Designing an antibody against a GIY-YIG nuclease family protein

The surface this binder covers is a helix, its flanking loops and a nearby strand on a bacterial GIY-YIG nuclease family protein. The binder is an antibody Fv with a heavy chain (HC) and a light chain (LC), each numbered sequentially. All structures and binding effects here are model predictions, and experiments might show something different.

Target: MYYVYILQSKKNQSLYIGYTTDIEKRLTEHNSGKSQATRPFRPYELIYYEAFVNMKDAKSREEYLKSGWGRRTINKMLKNYFL

Starting design: VH: QVQLKQSGPGLVQPSQSLSITCTVSGFGFELYSFHWVRQSPGKGLEWLGVIRADGKTYYNTPFTSRLSINKDNSKSQVFFKMNSLQSNDTAIYYCARTSPIIAPHFEYWGQGTLVTVSA VL: DILLTQSPVILSVSPGERVSFSCRASQSIYAASHWYQQRTNGSPRLLIKYADFLNDGIPSRFSGSGSGTDFTLSINSVESEDIADYYCQQVESYPYTFGAGTKLELK

Here is the predicted structure of the unmutated complex.
Amino acid sequence: MYYVYILQSKKNQSLYIGYTTDIEKRLTEHNSGKSQATRPFRPYELIYYEAFVNMKDAKSREEYLKSGWGRRTINKMLKNYFL
Amino acid sequence: QVQLKQSGPGLVQPSQSLSITCTVSGFGFELYSFHWVRQSPGKGLEWLGVIRADGKTYYNTPFTSRLSINKDNSKSQVFFKMNSLQSNDTAIYYCARTSPIIAPHFEYWGQGTLVTVSA
Amino acid sequence: DILLTQSPVILSVSPGERVSFSCRASQSIYAASHWYQQRTNGSPRLLIKYADFLNDGIPSRFSGSGSGTDFTLSINSVESEDIADYYCQQVESYPYTFGAGTKLELK
């Protein structure tokens, strides 16, 4: 399975959107400081993920969720979490 | 509150199997990973394995041939079975749940099950 | 497997003193280190996550530091309730591993 995931920083509440085949391992990489992009605002919590059987579908979804329309989608589907 | 309650036998004959059930309270049992850890006086804490939310299992190398971890989402139970016990398997056995979901740190622990392997 | 070496085996201190617990990893684990407290007859209690992040509900006298191979747990001013064994854990890779523990006792 191929996963697209959303993390939220416990430090500044910023969102990080990524792609992985192993969410647990990838979350540890972010929170242990191994990833430069997320290191300054660790730790993060997983707040959403989607699973795909096809890698290209997962990559396309990742690109969409990173877009301005994707941010609107995130705010709608997680409206109760962000309240 | 989340509670992990363990049951199972305390005394086991050599070469027999050990079975422990971890019963978990609270919502969302199916969303979490459950780990098993044992503690002996000479070795401290030793990680045995995990069952992830999706049912995949990973075992510490020395135990891959004799350890089986299963779960029943409808009963909120995790099952630990280890075969071919010997005296050096005498330990306190714990189940642990991660928090939040899909995190590698063990927030909630069972009370422990003392397992003694008789001669 | 990643070996964690804790030192010393026993720490003996007076109430109010500052203490530090050492944990060394056999290879870099970045900040993928956790700390647990275990009181006599109790289950482990999570204190510190990812080397330096204090778990919810843990007193602020506890702190953690380090990255790479060297990690430290500190208690700023030891209280009698802190008498316990302390374990470090690595979560960089399976199999997860623990140190052998450090016992804290009062003089």

Each candidate is built on and compared with the reference, the best design so far, which is initially the starting design.

Q: Does HC I101S, in CDR-H3, cost us anything in binding?

A: Yes, predicted binding drops. I101 has no steady contact, whereas serine packs against target E45 and L46. HC S33 gains a hydrogen bond to target E24 and HC P104 meets T28, but LC Y94 loses its bond to E24 and HC I102 leaves I23. The trade does not clearly explain the drop. The reference stays.

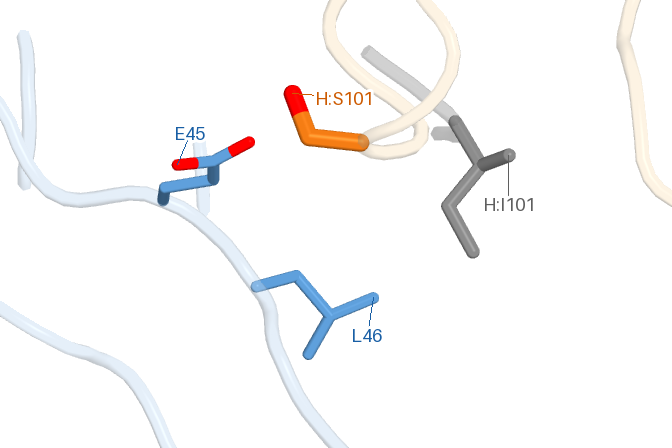
HC I101S beside target E45 and L46, with the old side chain gray, the new one orange and target residues blue. Each close-up shows one of several predicted models, with close polar atoms joined by dashes; some don't hold up in repeat predictions, and the text doesn't count them.

Q: What is the effect of LC Y30R/A31Y/Y94P, in CDR-L1 and CDR-L3?

A: Negative, and strongly so in the prediction. In the reference, Y30 packs on target S32 and K34, A31 makes a backbone-to-backbone hydrogen bond with S32, and Y94 bonds to E24. The candidate cannot be placed reliably and is dropped. Arginine beside a lysine, or tyrosine in alanine's small space, could be responsible.

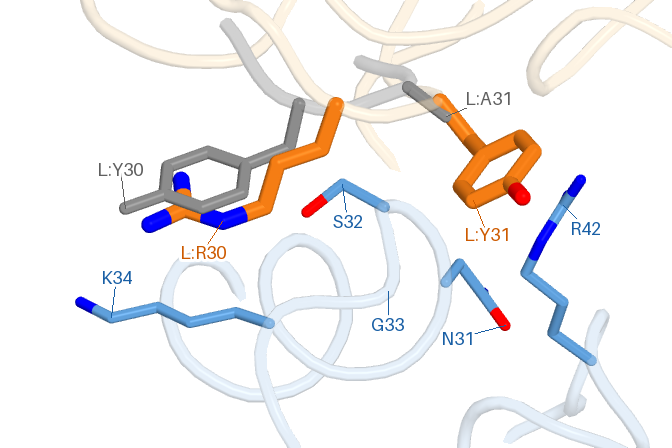
LC A31Y and Y30R near target N31, S32, G33, K34 and R42.

Q: Would the binder bind better or worse after HC P104N, in CDR-H3?

A: Better, the model predicts. Proline only grazes target T28 on the helix, while asparagine hydrogen-bonds to it, and LC Y50 adds packing on target S32. An amide suits threonine's hydroxyl, which probably explains the gain. This becomes the reference.

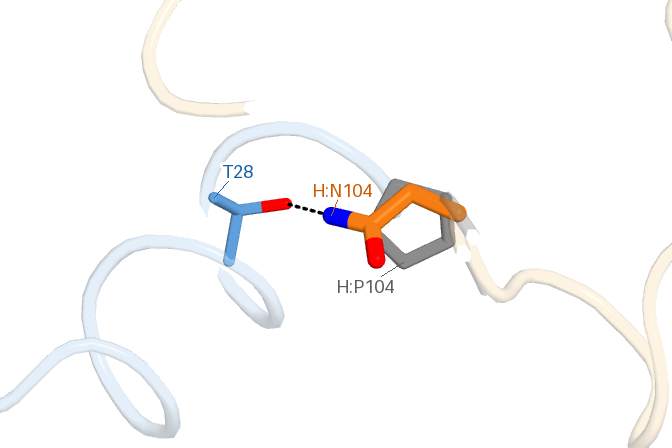
HC P104N beside target T28.

Q: Would HC F34Y with LC D52S/E92N strengthen the grip?

A: No, predicted binding stays roughly where it was. Position 34, in CDR-H1, makes no steady contact either way. D52 in CDR-L2 and E92 in CDR-L3 give up salt bridges to target R42 and K34. LC Y50 also loses its hydrogen bond to R42, while LC F53 moves from target K10 onto R42. These bridges seem dispensable, perhaps because water competes for exposed charges. The reference stays.

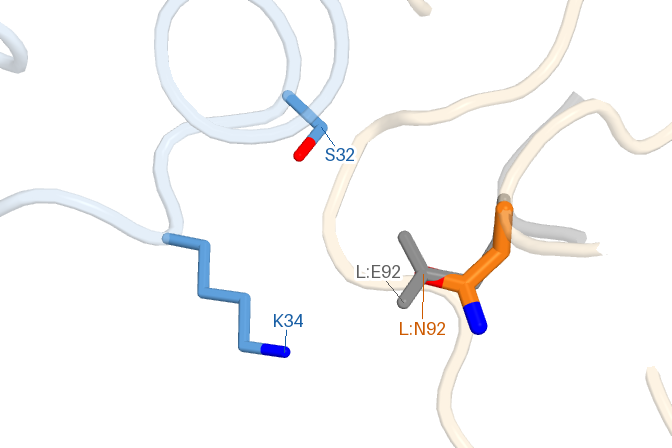
LC E92N near target S32 and K34.

Q: Does HC P100I, in CDR-H3, reduce binding?

A: No, modelled binding holds. Proline and isoleucine both pack against target E45 on the strand, so the new side chain appears to do the same job. The reference is unchanged.

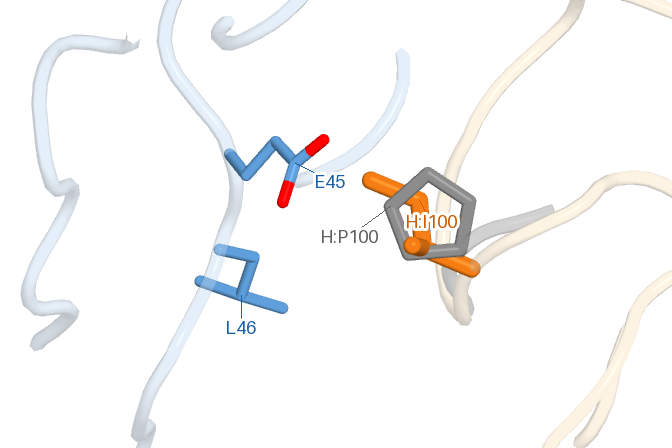
HC P100I beside target E45 and L46.

Q: Does HC T57K/P100I hurt or help?

A: Neither, by prediction. Isoleucine again takes over proline's packing on target E45. Position 57, in CDR-H2, has no steady contact as threonine or lysine, so the added charge finds no partner. Neither replacement is kept.

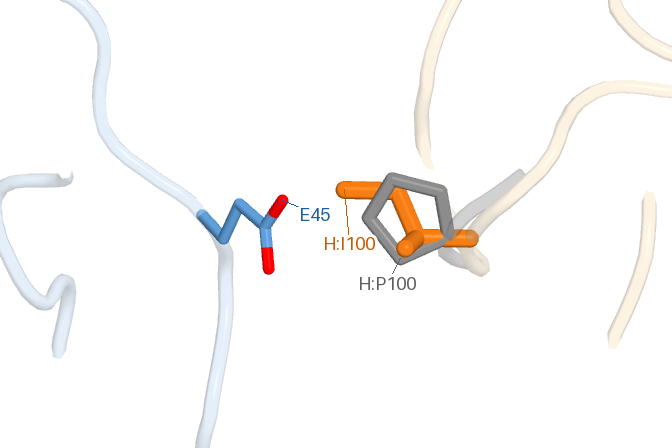
HC P100I next to target E45.

Q: Is there a binding cost to HC P100H with LC I29L/Y50T?

A: Yes, a large predicted one, and no dependable binding position emerges. In the reference, P100 packs on target E45, and I29 in CDR-L1 brushes S32. Y50 in CDR-L2 lies against target N31 and S32 and hydrogen-bonds to the backbone of R42. Losing that broad ring is a plausible cause, though the three replacements cannot be separated. The reference stays.

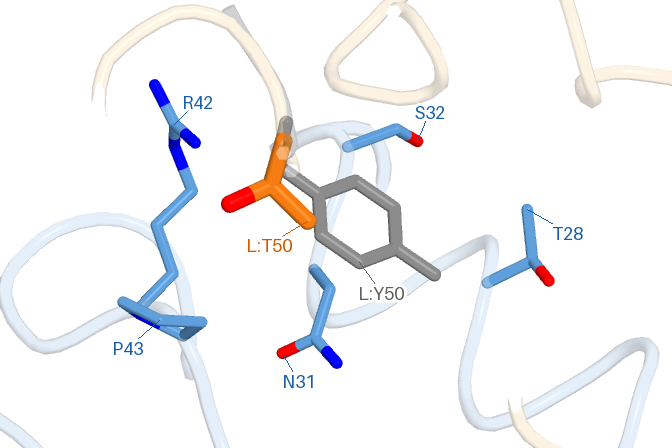
LC Y50T, laid onto the earlier design's pose, with target T28, N31, S32, R42 and P43.

Q: What is the effect of LC Y50F/D52G, both in CDR-L2?

A: Neutral, as modelled. Phenylalanine loses the hydrogen bond to target R42 but keeps packing on N31 and S32 and adds T28. Glycine gives up the R42 salt bridge, and LC F53 again moves from target K10 to R42. The ring at 50 seems to matter more than its hydroxyl. The reference stays.

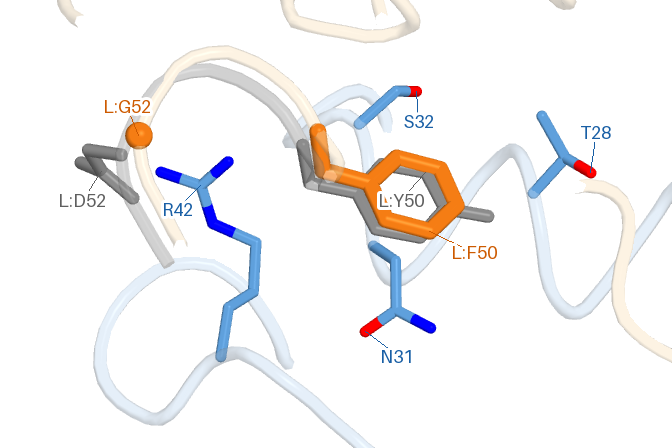
LC Y50F/D52G with target T28, N31, S32 and R42.

Q: Is binding better or worse after HC R52T with LC V91G?

A: Much worse, the prediction says. R52, in CDR-H2, forms salt bridges with target D22 and E24, and threonine reaches neither. V91, in CDR-L3, only skims target T28, and glycine makes no steady contact. HC N104 also loses its bond to T28, and HC I102 trades target I23 and L46 for L27. Leaving the acidic pair without its arginine is the likelier cause, although glycine may also loosen its loop. The candidate is dropped.

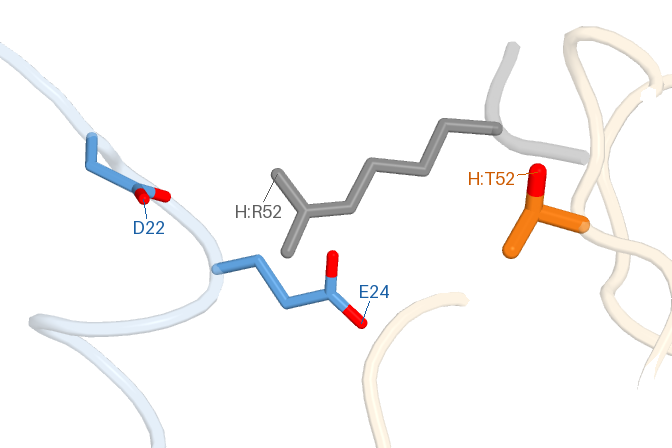
HC R52T near target D22 and E24.

Q: Would HC P100I/I101S, neighbours in CDR-H3, strengthen the grip?

A: Yes, predicted binding strengthens, and the binder shifts position. Residue 100 moves from target E45 to L46. Residue 101, previously without steady contact, now pairs its backbone with that of L46. HC I102 leaves target I23 and E24 and gains a backbone hydrogen bond to N31, HC A103 packs on L27, and LC Y50 bonds to T28. HC R52 loses its bridge to target E24.

P100I alone was neutral, and I101S alone was unfavorable before N104 was present. Context evidently matters: removing the rigid proline may let the loop settle against the strand. This becomes the reference.

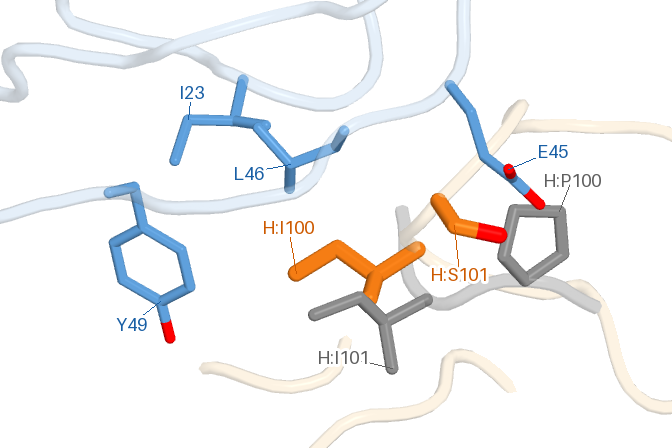
HC P100I/I101S with target I23, E45, L46 and Y49, the old binder laid onto the new pose.

Q: Does HC I102T/E107D with LC Y96F reduce binding?

A: No, predicted binding increases. I102 has a backbone hydrogen bond to target N31 and packs on E45, whereas threonine only lightly touches L27, N31 and E45. HC 107 in CDR-H3 and LC 96 in CDR-L3 have no steady contact before or after. The contacts do not explain the gain. All three carry forward.

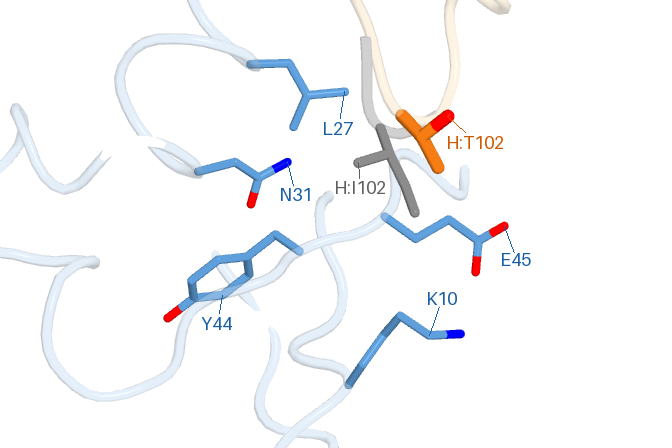
HC I102T among target K10, L27, N31, Y44 and E45.

Q: Does HC S33K with LC F53E hurt or help?

A: It hurts predicted binding badly, leaving no reliable placement. In the reference, S33 in CDR-H1 hydrogen-bonds to target E24, and F53 in CDR-L2 packs on R42 and P43. The new charges look complementary to E24 and R42, but lysine may be too long, and glutamate cannot supply a ring's packing. The reference stays.

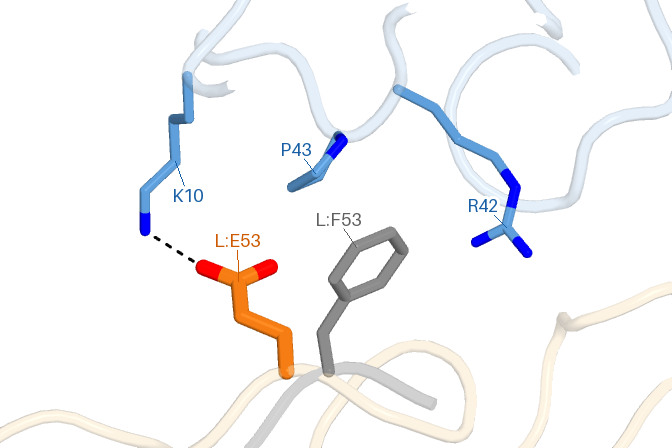
LC F53E near target K10, R42 and P43.

Q: Does HC S99P/H105V, in CDR-H3, cost us any binding?

A: No, it gains binding in the model. Neither position contacts the target steadily, before or after, yet HC T102 gains a backbone hydrogen bond to target N31. Proline and branched valine both restrict a backbone, so they may help hold the loop in a suitable shape. This is the new reference.

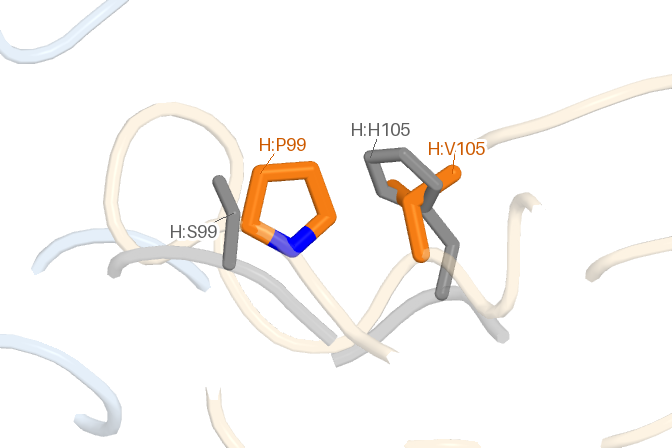
HC S99P/H105V, with no target residue close enough to be drawn.

Q: What does HC S33H with LC A31S do to binding?

A: Its predicted effect is negative. Histidine keeps serine's hydrogen bond to target E24 and adds packing, while LC S31 preserves alanine's contacts with target S32. HC N104 also gains contacts with E24. However, HC R52 loses the E24 bridge it has regained in the reference, HC A103 leaves E24, and LC Y50 leaves T28. Histidine may crowd out better partners. The reference stays.

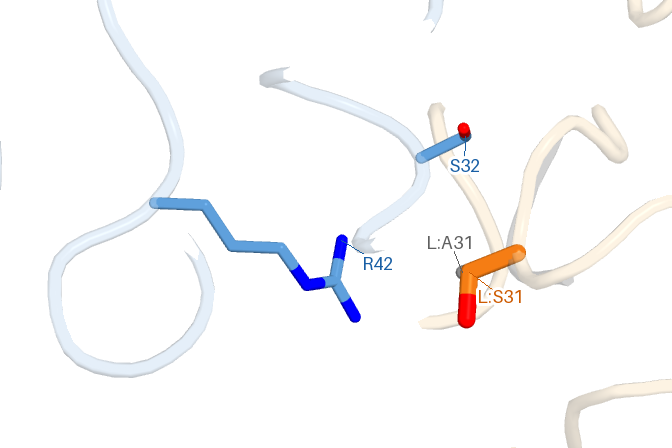
LC A31S near target S32 and R42.

Q: Would the binder do better or worse with LC Y30F/A31P/F53L?

A: Far worse, as predicted, and it shifts position. Residues 30 and 31 abandon the region of target S32 and K34 for R42, and leucine at 53 keeps P43 but swaps R42 for K10. HC T102 loses its bond to target N31. HC K56 gains a bridge to target D22, but HC D54 comes close to that same negative charge. Proline has no backbone NH to donate, which may explain the lost pairing with S32. The candidate is dropped.

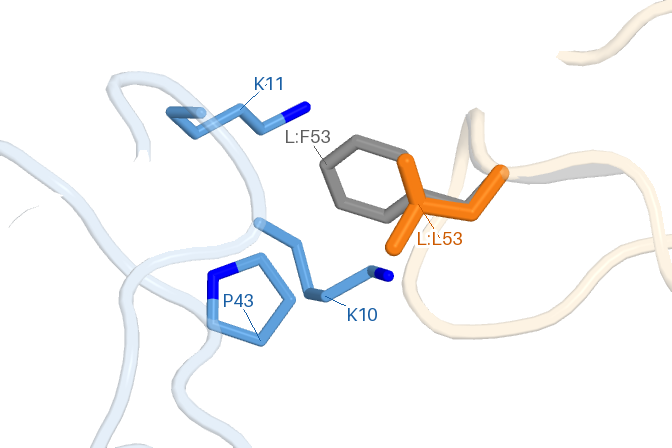
LC F53L with target K10, K11 and P43, the old binder laid onto the new pose.

Q: Would HC I100V tighten the grip?

A: No, expected binding is about the same. In this reference, isoleucine only brushes target E24, L27, L46 and Y49. The shorter valine keeps all but Y49, so the extra carbon seems to add little. The reference stays.

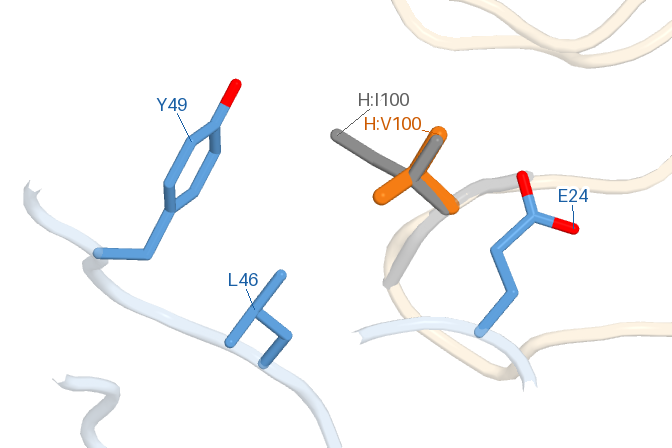
HC I100V near target E24, L46 and Y49.

Q: Does HC S33Y/A103H reduce binding?

A: Yes, predicted binding falls sharply, and the candidate finds no convincing position. In the reference, S33 bonds to target E24, and A103 in CDR-H3 packs on E24 and L27. Two rings probably overfill this space against the helix. The reference stays.

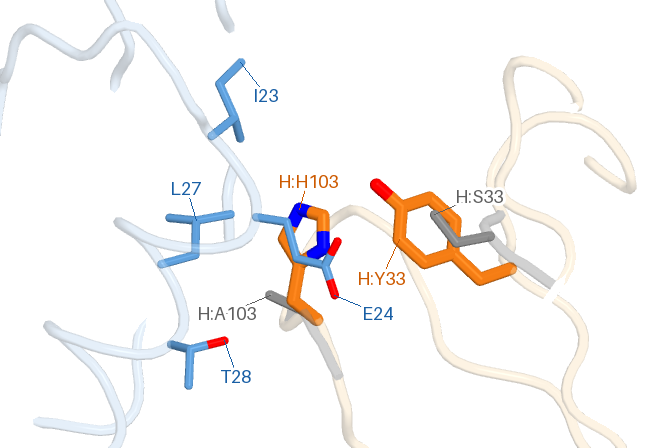
HC A103H and S33Y with target I23, E24, L27 and T28.

The best design is therefore the reference established by HC S99P/H105V. It carries HC S99P/P100I/I101S/I102T/P104N/H105V/E107D and LC Y96F. Its modelled interface is confident, and it is predicted to bind far better than the start.

Final design: VH: QVQLKQSGPGLVQPSQSLSITCTVSGFGFELYSFHWVRQSPGKGLEWLGVIRADGKTYYNTPFTSRLSINKDNSKSQVFFKMNSLQSNDTAIYYCARTPISTANVFDYWGQGTLVTVSA VL: DILLTQSPVILSVSPGERVSFSCRASQSIYAASHWYQQRTNGSPRLLIKYADFLNDGIPSRFSGSGSGTDFTLSINSVESEDIADYYCQQVESYPFTFGAGTKLELK

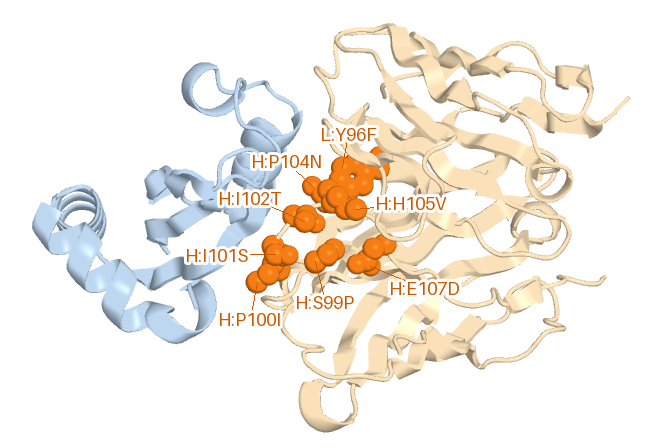
The whole final complex, with the target pale blue, the binder pale orange and side chains that differ from the start as orange spheres.

For this target, the predictions favor arginine at HC 52 facing target D22 and E24, with a small serine at HC 33 also bonding to E24. They favor a CDR-H3 fitted between helix and strand: S101 and T102 make backbone bonds to target L46 and N31, compact A103 rests on E24 and L27, and N104 bonds to T28. Isoleucine or valine serves at HC 100, and P99 with V105 may support the loop.

On the LC, they favor Y30 and A31 against the target's S32 region, an aromatic ring at 50 over N31 and S32, and phenylalanine at 53 on R42 and P43. The salt bridges from LC D52 and E92 appear optional.

The changes to avoid are larger residues at HC 33 and 103, tyrosine or proline at LC 31, and removal of HC R52 or the rings at LC 50 and 53. Each was tested only alongside other replacements, so the individual blame remains an inference.